# Nanobody variants against the UPF0102 protein F3059_09285

The nanobody covered a surface of the bacterial UPF0102 protein F3059_09285 made up of a helix, the acidic loop and strand that follow it, and the C-terminal loop with its aromatic side chains. All structures and binding effects described here came from computation rather than experiment.

Target sequence: MADHNELGEKGEEIALQHLEKNGFEILDTNWRFGKDEIDIIARKSDELIIVEVKTRINEYFGDPEEFVSTGKQKRLIKAANAYIEEKDLDLETRFDVIAIILNSKYQKINHIEEAFGPQW

Starting nanobody: QVQLVESGGGVVQPGRSLRLSCAASGFTFSSYYMGWYRQAPGKQRELVASISGNGRFINYADSVKGRFTISRDNSKNTMYLQMNSLKPEDTAVYYCAKLRFILPPGADYWGQGTQVTVSS

A model of the two together, with the target as the first chain:
Amino acid sequence: MADHNELGEKGEEIALQHLEKNGFEILDTNWRFGKDEIDIIARKSDELIIVEVKTRINEYFGDPEEFVSTGKQKRLIKAANAYIEEKDLDLETRFDVIAIILNSKYQKINHIEEAFGPQW
Amino acid sequence: QVQLVESGGGVVQPGRSLRLSCAASGFTFSSYYMGWYRQAPGKQRELVASISGNGRFINYADSVKGRFTISRDNSKNTMYLQMNSLKPEDTAVYYCAKLRFILPPGADYWGQGTQVTVSS
């Protein structure tokens, strides 16, 4: 329980640093909409980027699309719509996944741009 | 000023095809989701197809899957809807729309519409 929470918090910190180093403007973190939460909301090149961070300790967990279920995708899309409406934004929205492997020996970042698109 | 101009509508027999075009101006066409809506007499306007700015993410209403194909040519600022195997139920005014990312995707600008009539 404590190690799981610490792993997730470290993963999100690593993702934030990665995004900032790559020219993303961080708009919000852990933004809540009802029961749903967006890990990181960023902006780059007139795009709104909704980022889901997944952190694991082993090197293999599956393909990137396996990190965000269809149900989670729908919830993230709903939350992104709420954010856009609240902030009155006129930007195309992009959904990224940052998959992080983090253990005592190394750290590996896999930033999957445009991991999924809006579904309706 | 955003302008969307539809063309290609007409009267056709069931089973035939039509191709609709939408000429866009007044915004950076390649940066936005676009969609085709339709409105049959006495019914609410419905989204039938959408396509992302770079064309990578495409969605269709169930009623048109496998028969309609949305596409875009960003070099010509033009979106298309290829409508095959047309049915009387496809009779409607078809609208080109610039989409805002809201669930369901909502349009912030519409064209004047083009009439499609499928009858024997």

Numbering runs sequentially along each chain, not by an antibody scheme, and residues belong to the nanobody unless marked as the target's. Each trial was built on the current lead, at first the starting nanobody, and compared with it.

## Trial 1

With p.Tyr32Val + p.Tyr33Lys + p.Phe101Asp, predicted binding was much weaker. In CDR1, Tyr32 had rested against target Asp90 and Tyr33 against target Glu92 and Pro118, while Phe101 in CDR3 had covered target Ile84. The variant could not be placed reliably. Removing these rings together, and bringing a charge to a nonpolar contact, may have been too disruptive.

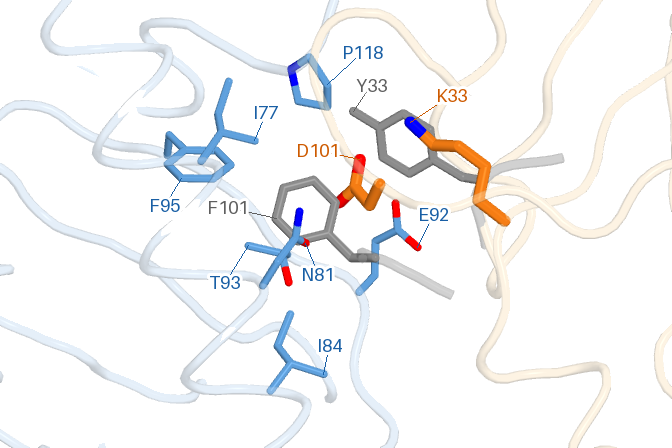
Replacements p.Phe101Asp + p.Tyr33Lys are shown near target Ile84, Glu92 and Pro118, with old side chains gray, new ones orange and target residues blue. The close-ups each come from a single predicted structure, whose polar contacts are dashed; the text follows the consensus of the predictions, so the two can differ.

## Trial 2

The pair p.Ser31Asp + p.Arg100Leu decreased predicted affinity sharply. Arg100 in CDR3 had formed a salt bridge with target Asp88 and a hydrogen bond to the backbone of target Leu89, neither of which a leucine side chain can make. Ser31 had grazed target Glu92, which might repel an aspartate. No dependable model of the complex emerged to distinguish these explanations.

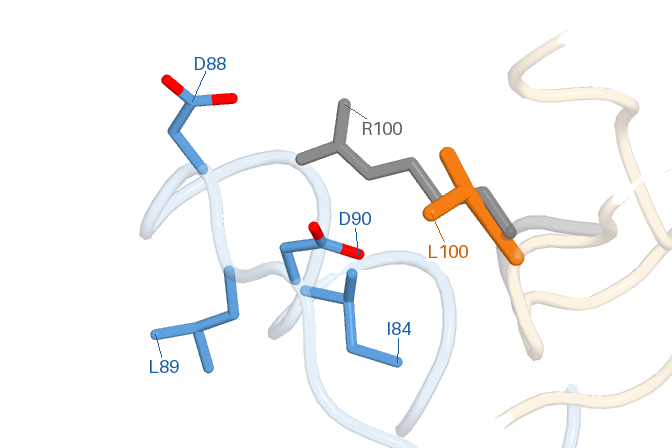
Replacement p.Arg100Leu is overlaid on the earlier pose, beside target Asp88, Leu89 and Asp90.

## Trial 3

After p.Tyr32Ser + p.Asn54Ser, predicted binding was stronger, and this variant became the current lead. Ser54 in CDR2 kept the asparagine's hydrogen bond to target Glu114. Ser32 gave up the tyrosine's contact with target Asp90 and its backbone hydrogen bond to target Glu92, against which Tyr33 also stopped packing. These losses did not explain the gain.

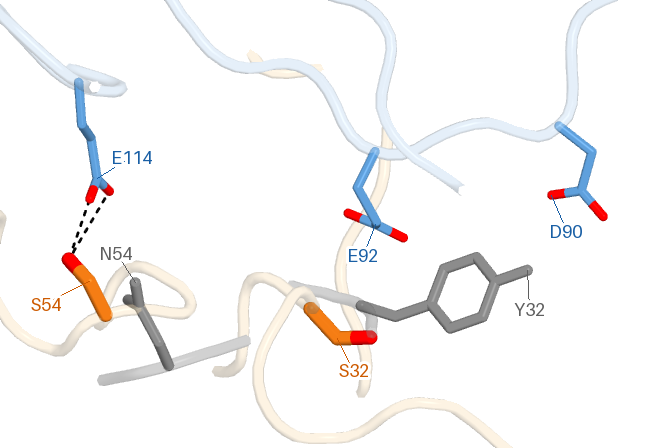
Replacements p.Tyr32Ser + p.Asn54Ser appear with target Asp90, Glu92 and Glu114.

## Trial 4

The replacement p.Ser31Thr decreased predicted affinity. Where serine had brushed target Glu92, threonine leaned on target Glu47, and Phe101 gained contact with target Ala80. However, Ile102 lost its backbone hydrogen bond to target Asn81, which may have outweighed the added packing.

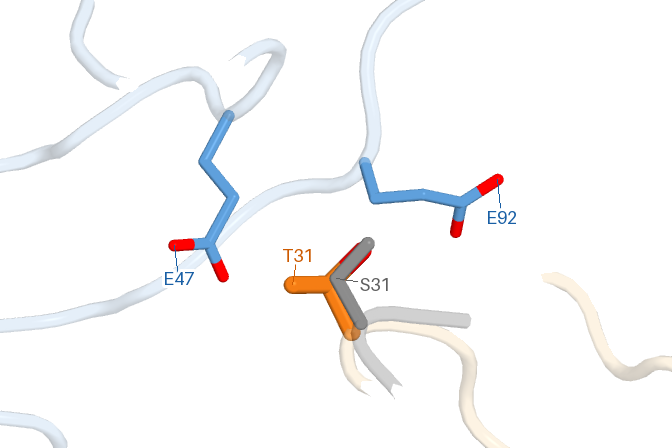
Replacement p.Ser31Thr is shown with target Glu47 and Glu92.

## Trial 5

With p.Phe57Val, predicted binding was weaker. The CDR2 ring had lain across target Glu114, Phe116 and Gly117 in the C-terminal loop. Valine no longer reached target Glu114, and the backbone hydrogen bond between Ile102 and target Asn81 disappeared. This stretch of loop seemed to suit a broad side chain.

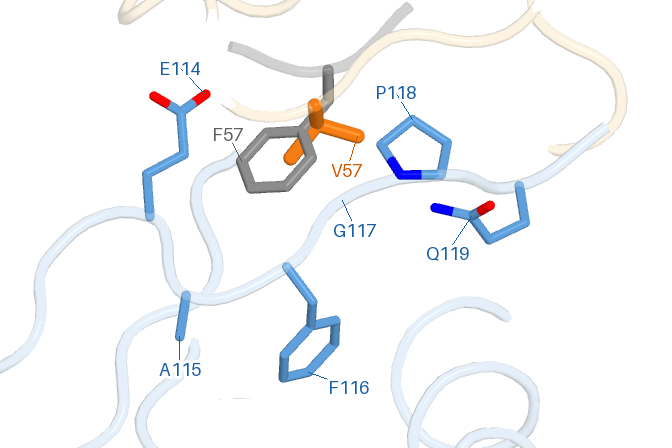
Replacement p.Phe57Val appears beside target Glu114, Phe116 and Gly117.

## Trial 6

Combining p.Ser50Leu + p.Leu103Thr left predicted affinity essentially unchanged, so the current lead stayed. Leu50 still touched target Trp120 but lacked the serine's hydrogen bond. Thr103 kept the backbone bond to target Asn81 while losing the leucine's contacts with target Ile77 and Lys78. Elsewhere, Asn59 and Ala61 lost contacts with the target's C-terminal loop, perhaps offset by those Ser32 and Tyr33 gained with target Glu92.

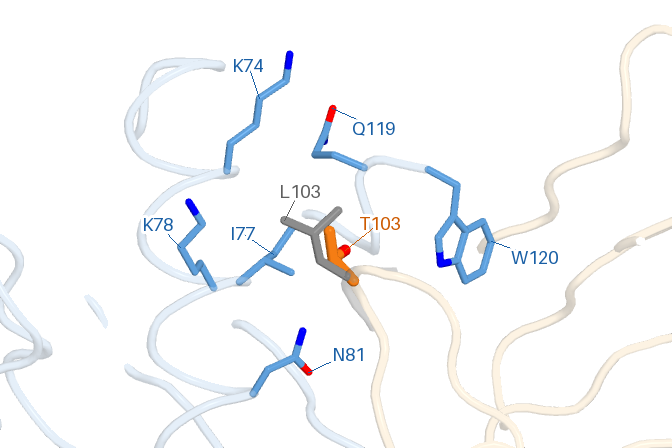
Replacement p.Leu103Thr is shown with target Ile77, Lys78 and Asn81.

## Trial 7

For p.Ser50Gly + p.Phe57Leu, predicted binding was weaker. Glycine gave up the serine's hydrogen bond and packing with target Trp120, and Leu57 missed target Gly117, which phenylalanine had reached. Asn59 also let go of target Pro118 and Trp120. New contacts from Tyr33 and Leu99 to that tryptophan apparently did not compensate for a looser CDR2.

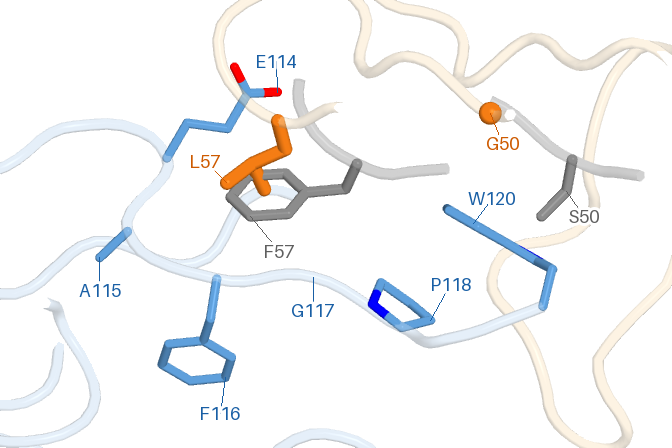
Replacements p.Phe57Leu + p.Ser50Gly appear with target Glu114, Phe116, Gly117 and Trp120.

## Trial 8

Together, p.Tyr33Glu + p.Ser52Thr + p.Ile102Leu increased predicted affinity and were carried forward. Compared with isoleucine, Leu102 left target Phe95 but added packing against target Ala80, Asn81 and Ile84, suggesting that its shape fitted the helix better. Glu33 traded the tyrosine's contact with target Pro118 for packing and a backbone hydrogen bond with target Glu92. Thr52 met target Pro118, whereas serine had only skimmed target Glu114. No single replacement could be credited.

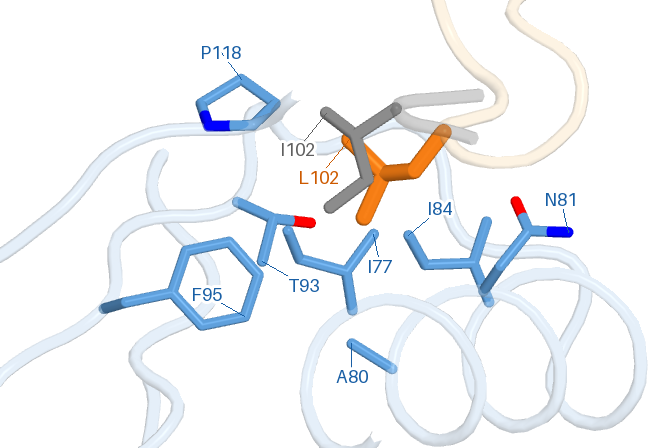
Replacement p.Ile102Leu is shown among target Ile77, Ala80, Asn81, Ile84 and Phe95.

## Trial 9

With p.Thr52Ser + p.Arg100Asp, predicted binding was far weaker, and the binding orientation became uncertain. Thr52 had touched target Pro118, but earlier leads had tolerated serine there. The likelier cause was the charge reversal, which replaced the salt bridge from Arg100 to target Asp88 with potential repulsion.

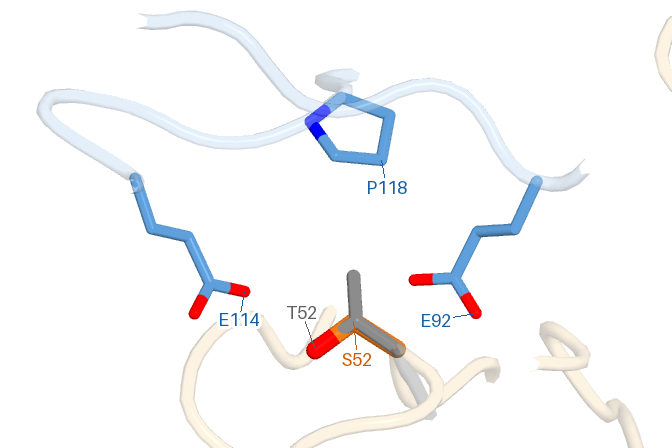
Replacement p.Thr52Ser is overlaid on the earlier pose, near target Glu92, Glu114 and Pro118.

## Trial 10

The set p.Asn59Ser + p.Lys98Tyr + p.Leu103Arg greatly decreased predicted affinity and gave no trustworthy placement. Asn59 had hydrogen-bonded to the backbone of target Pro118, Lys98 had paired with target Asp90, and Leu103 had lain against target Lys78 and Asn81. A shortened polar side chain, a lost salt bridge and an arginine near the target's lysine could each have contributed.

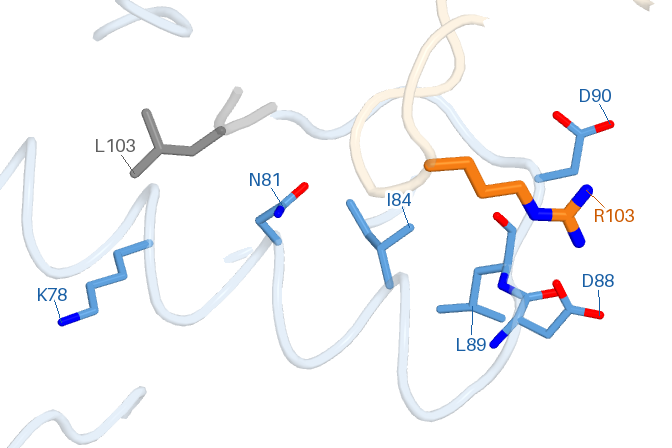
Replacement p.Leu103Arg is superimposed on the earlier pose, with target Lys78, Asn81 and Ile84.

## Trial 11

On its own, p.Phe101Ser made predicted binding stronger and entered the current lead. The ring had covered target Ile84 and Glu85, whereas serine made only glancing contact with target Asn81. Ser32 also lost its backbone hydrogen bond to target Glu92. The contacts did not account for the improvement, but the ring was evidently dispensable here.

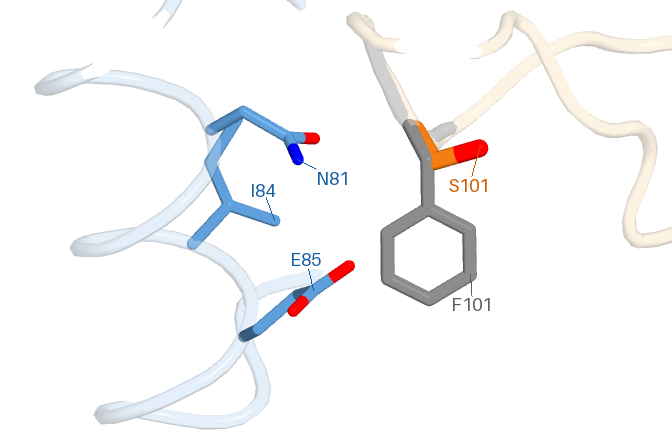
Replacement p.Phe101Ser appears with target Asn81, Ile84 and Glu85.

## Trial 12

After p.Arg100Pro + p.Leu103Asp, predicted affinity decreased steeply, and the complex could not be modelled with confidence. Proline could not reproduce the arginine's salt bridge to target Asp88 or its bonds to the backbone of target Asp88 and Leu89, and it may have distorted CDR3. Aspartate introduced a charge where Leu103 had offered a nonpolar surface to target Ile77 and Lys78.

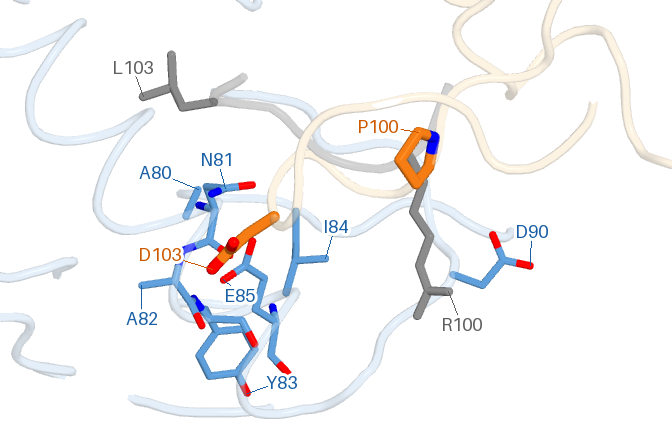
Replacements p.Leu103Asp + p.Arg100Pro are overlaid on the earlier pose, near target Asn81, Ile84 and Asp90.

## Trial 13

With p.Ser54Tyr + p.Lys98Arg, predicted binding was much weaker, with no reliable bound arrangement. Ser54 had hydrogen-bonded to target Glu114, and Lys98 had formed a salt bridge with target Asp90. Because arginine preserved the charge, bulk or geometry at either position was the more plausible problem.

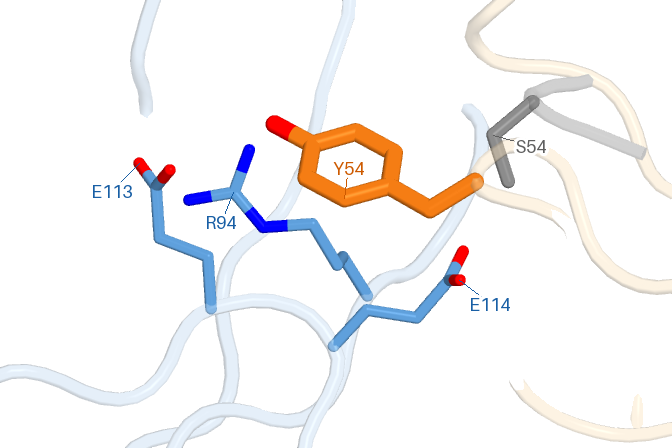
Replacement p.Ser54Tyr is shown with target Arg94, Glu113 and Glu114.

## Trial 14

The pair p.Gly53Pro + p.Asp108Thr brought a large decrease in predicted affinity. The backbone hydrogen bond from Gly53 to target Glu92 vanished, consistent with proline having no amide hydrogen to donate. Thr108 removed a negative charge near target Asp90, seemingly a benefit, but the salt bridge from Lys98 to that same aspartate was also lost.

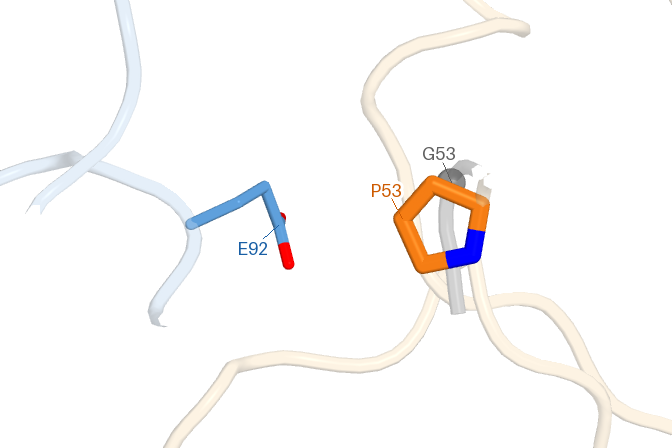
Replacement p.Gly53Pro appears beside target Glu92.

## Trial 15

With p.Ile58Thr + p.Ser101Phe, predicted binding was stronger, and the variant became the current lead. The restored Phe101 again covered target Ile84 and Glu85, and Ser32 regained its backbone bond to target Glu92. Yet this design differed from the lead of trial 8 only by Thr58, which suggested that the threonine helped. Neither residue at position 58 held a lasting target contact, so any effect was probably indirect.

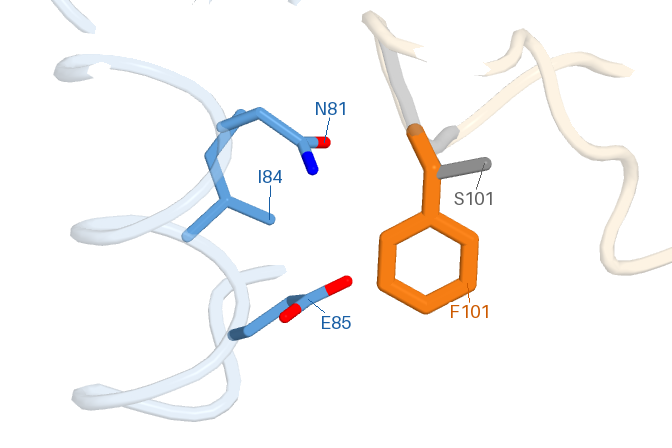
Replacement p.Ser101Phe is shown with target Asn81, Ile84 and Glu85.

## Trial 16

Introducing p.Arg56His + p.Leu102Ile decreased predicted affinity greatly. Arg56 in CDR2 had hydrogen-bonded to the backbone of target Glu114; histidine still touched and bonded to that glutamate, but no longer to its backbone. Ile102 exchanged contact with target Ala80 for target Phe95. These modest shifts did not fully explain so large a drop.

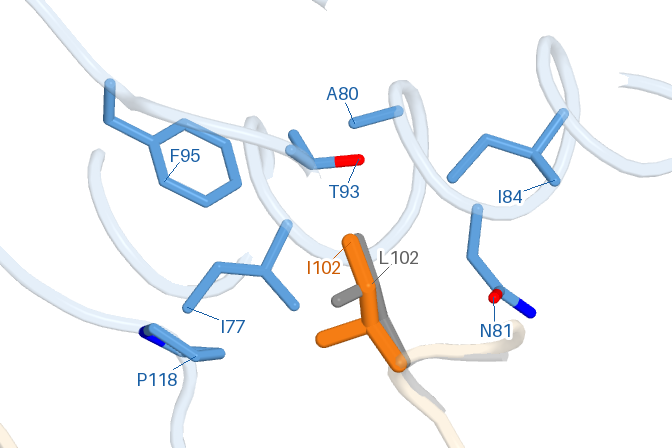
Replacement p.Leu102Ile appears among target Ile77, Ala80, Ile84 and Phe95.

## Trial 17

The single replacement p.Arg56Ser made predicted binding far weaker. Serine scarcely reached target Glu114, losing the arginine's packing and its bond to the target backbone. Leu102 also lost its hold on target Ala80 and Asn81, suggesting that the long arginine had steadied the wider interface.

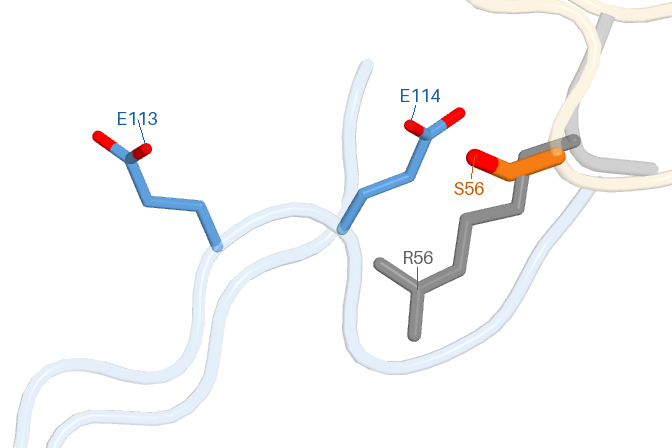
Replacement p.Arg56Ser is shown with target Glu113 and Glu114.

## The final design and what the predictions favored

The best design came from trial 15, with predicted binding far stronger than at the start and a confidently modelled interface. It carried p.Tyr32Ser + p.Tyr33Glu + p.Ser52Thr + p.Asn54Ser + p.Ile58Thr + p.Ile102Leu.

Final nanobody: QVQLVESGGGVVQPGRSLRLSCAASGFTFSSSEMGWYRQAPGKQRELVASITGSGRFTNYADSVKGRFTISRDNSKNTMYLQMNSLKPEDTAVYYCAKLRFLLPPGADYWGQGTQVTVSS

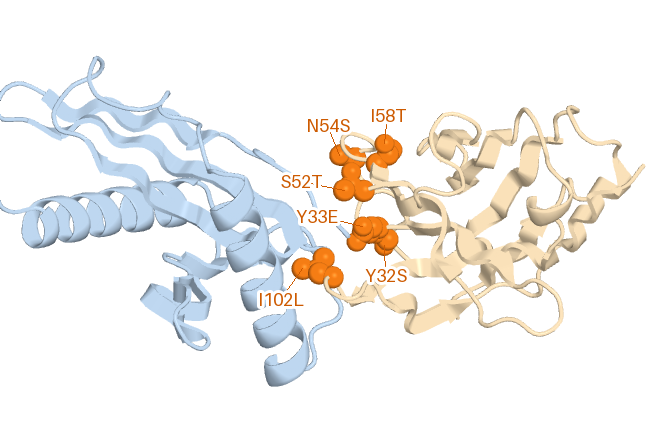
The whole final complex shows the target in pale blue and the nanobody in pale orange, with side chains that differ from the start as orange spheres.

At the target's acidic loop, the predictions favored positive Lys98 and Arg100 facing target Asp90 and Asp88, with Gly53 offering its backbone to target Glu92. Along the helix, they favored nonpolar Leu102 and Leu103, whose backbones bonded to target Asn81, while position 101 accepted serine or phenylalanine. At the C-terminal loop, they favored long Arg56 and aromatic Phe57, both supported by single replacements, along with small polar Ser54 near target Glu114 and Ser50 against target Trp120.

The predictions argued against shortening residue 56 or 57 and against threonine at 31. With less certainty, because these changes came in combinations, they also disfavored replacing Lys98 or Arg100, proline at 53, a bulky ring at 54 and either charge at 103.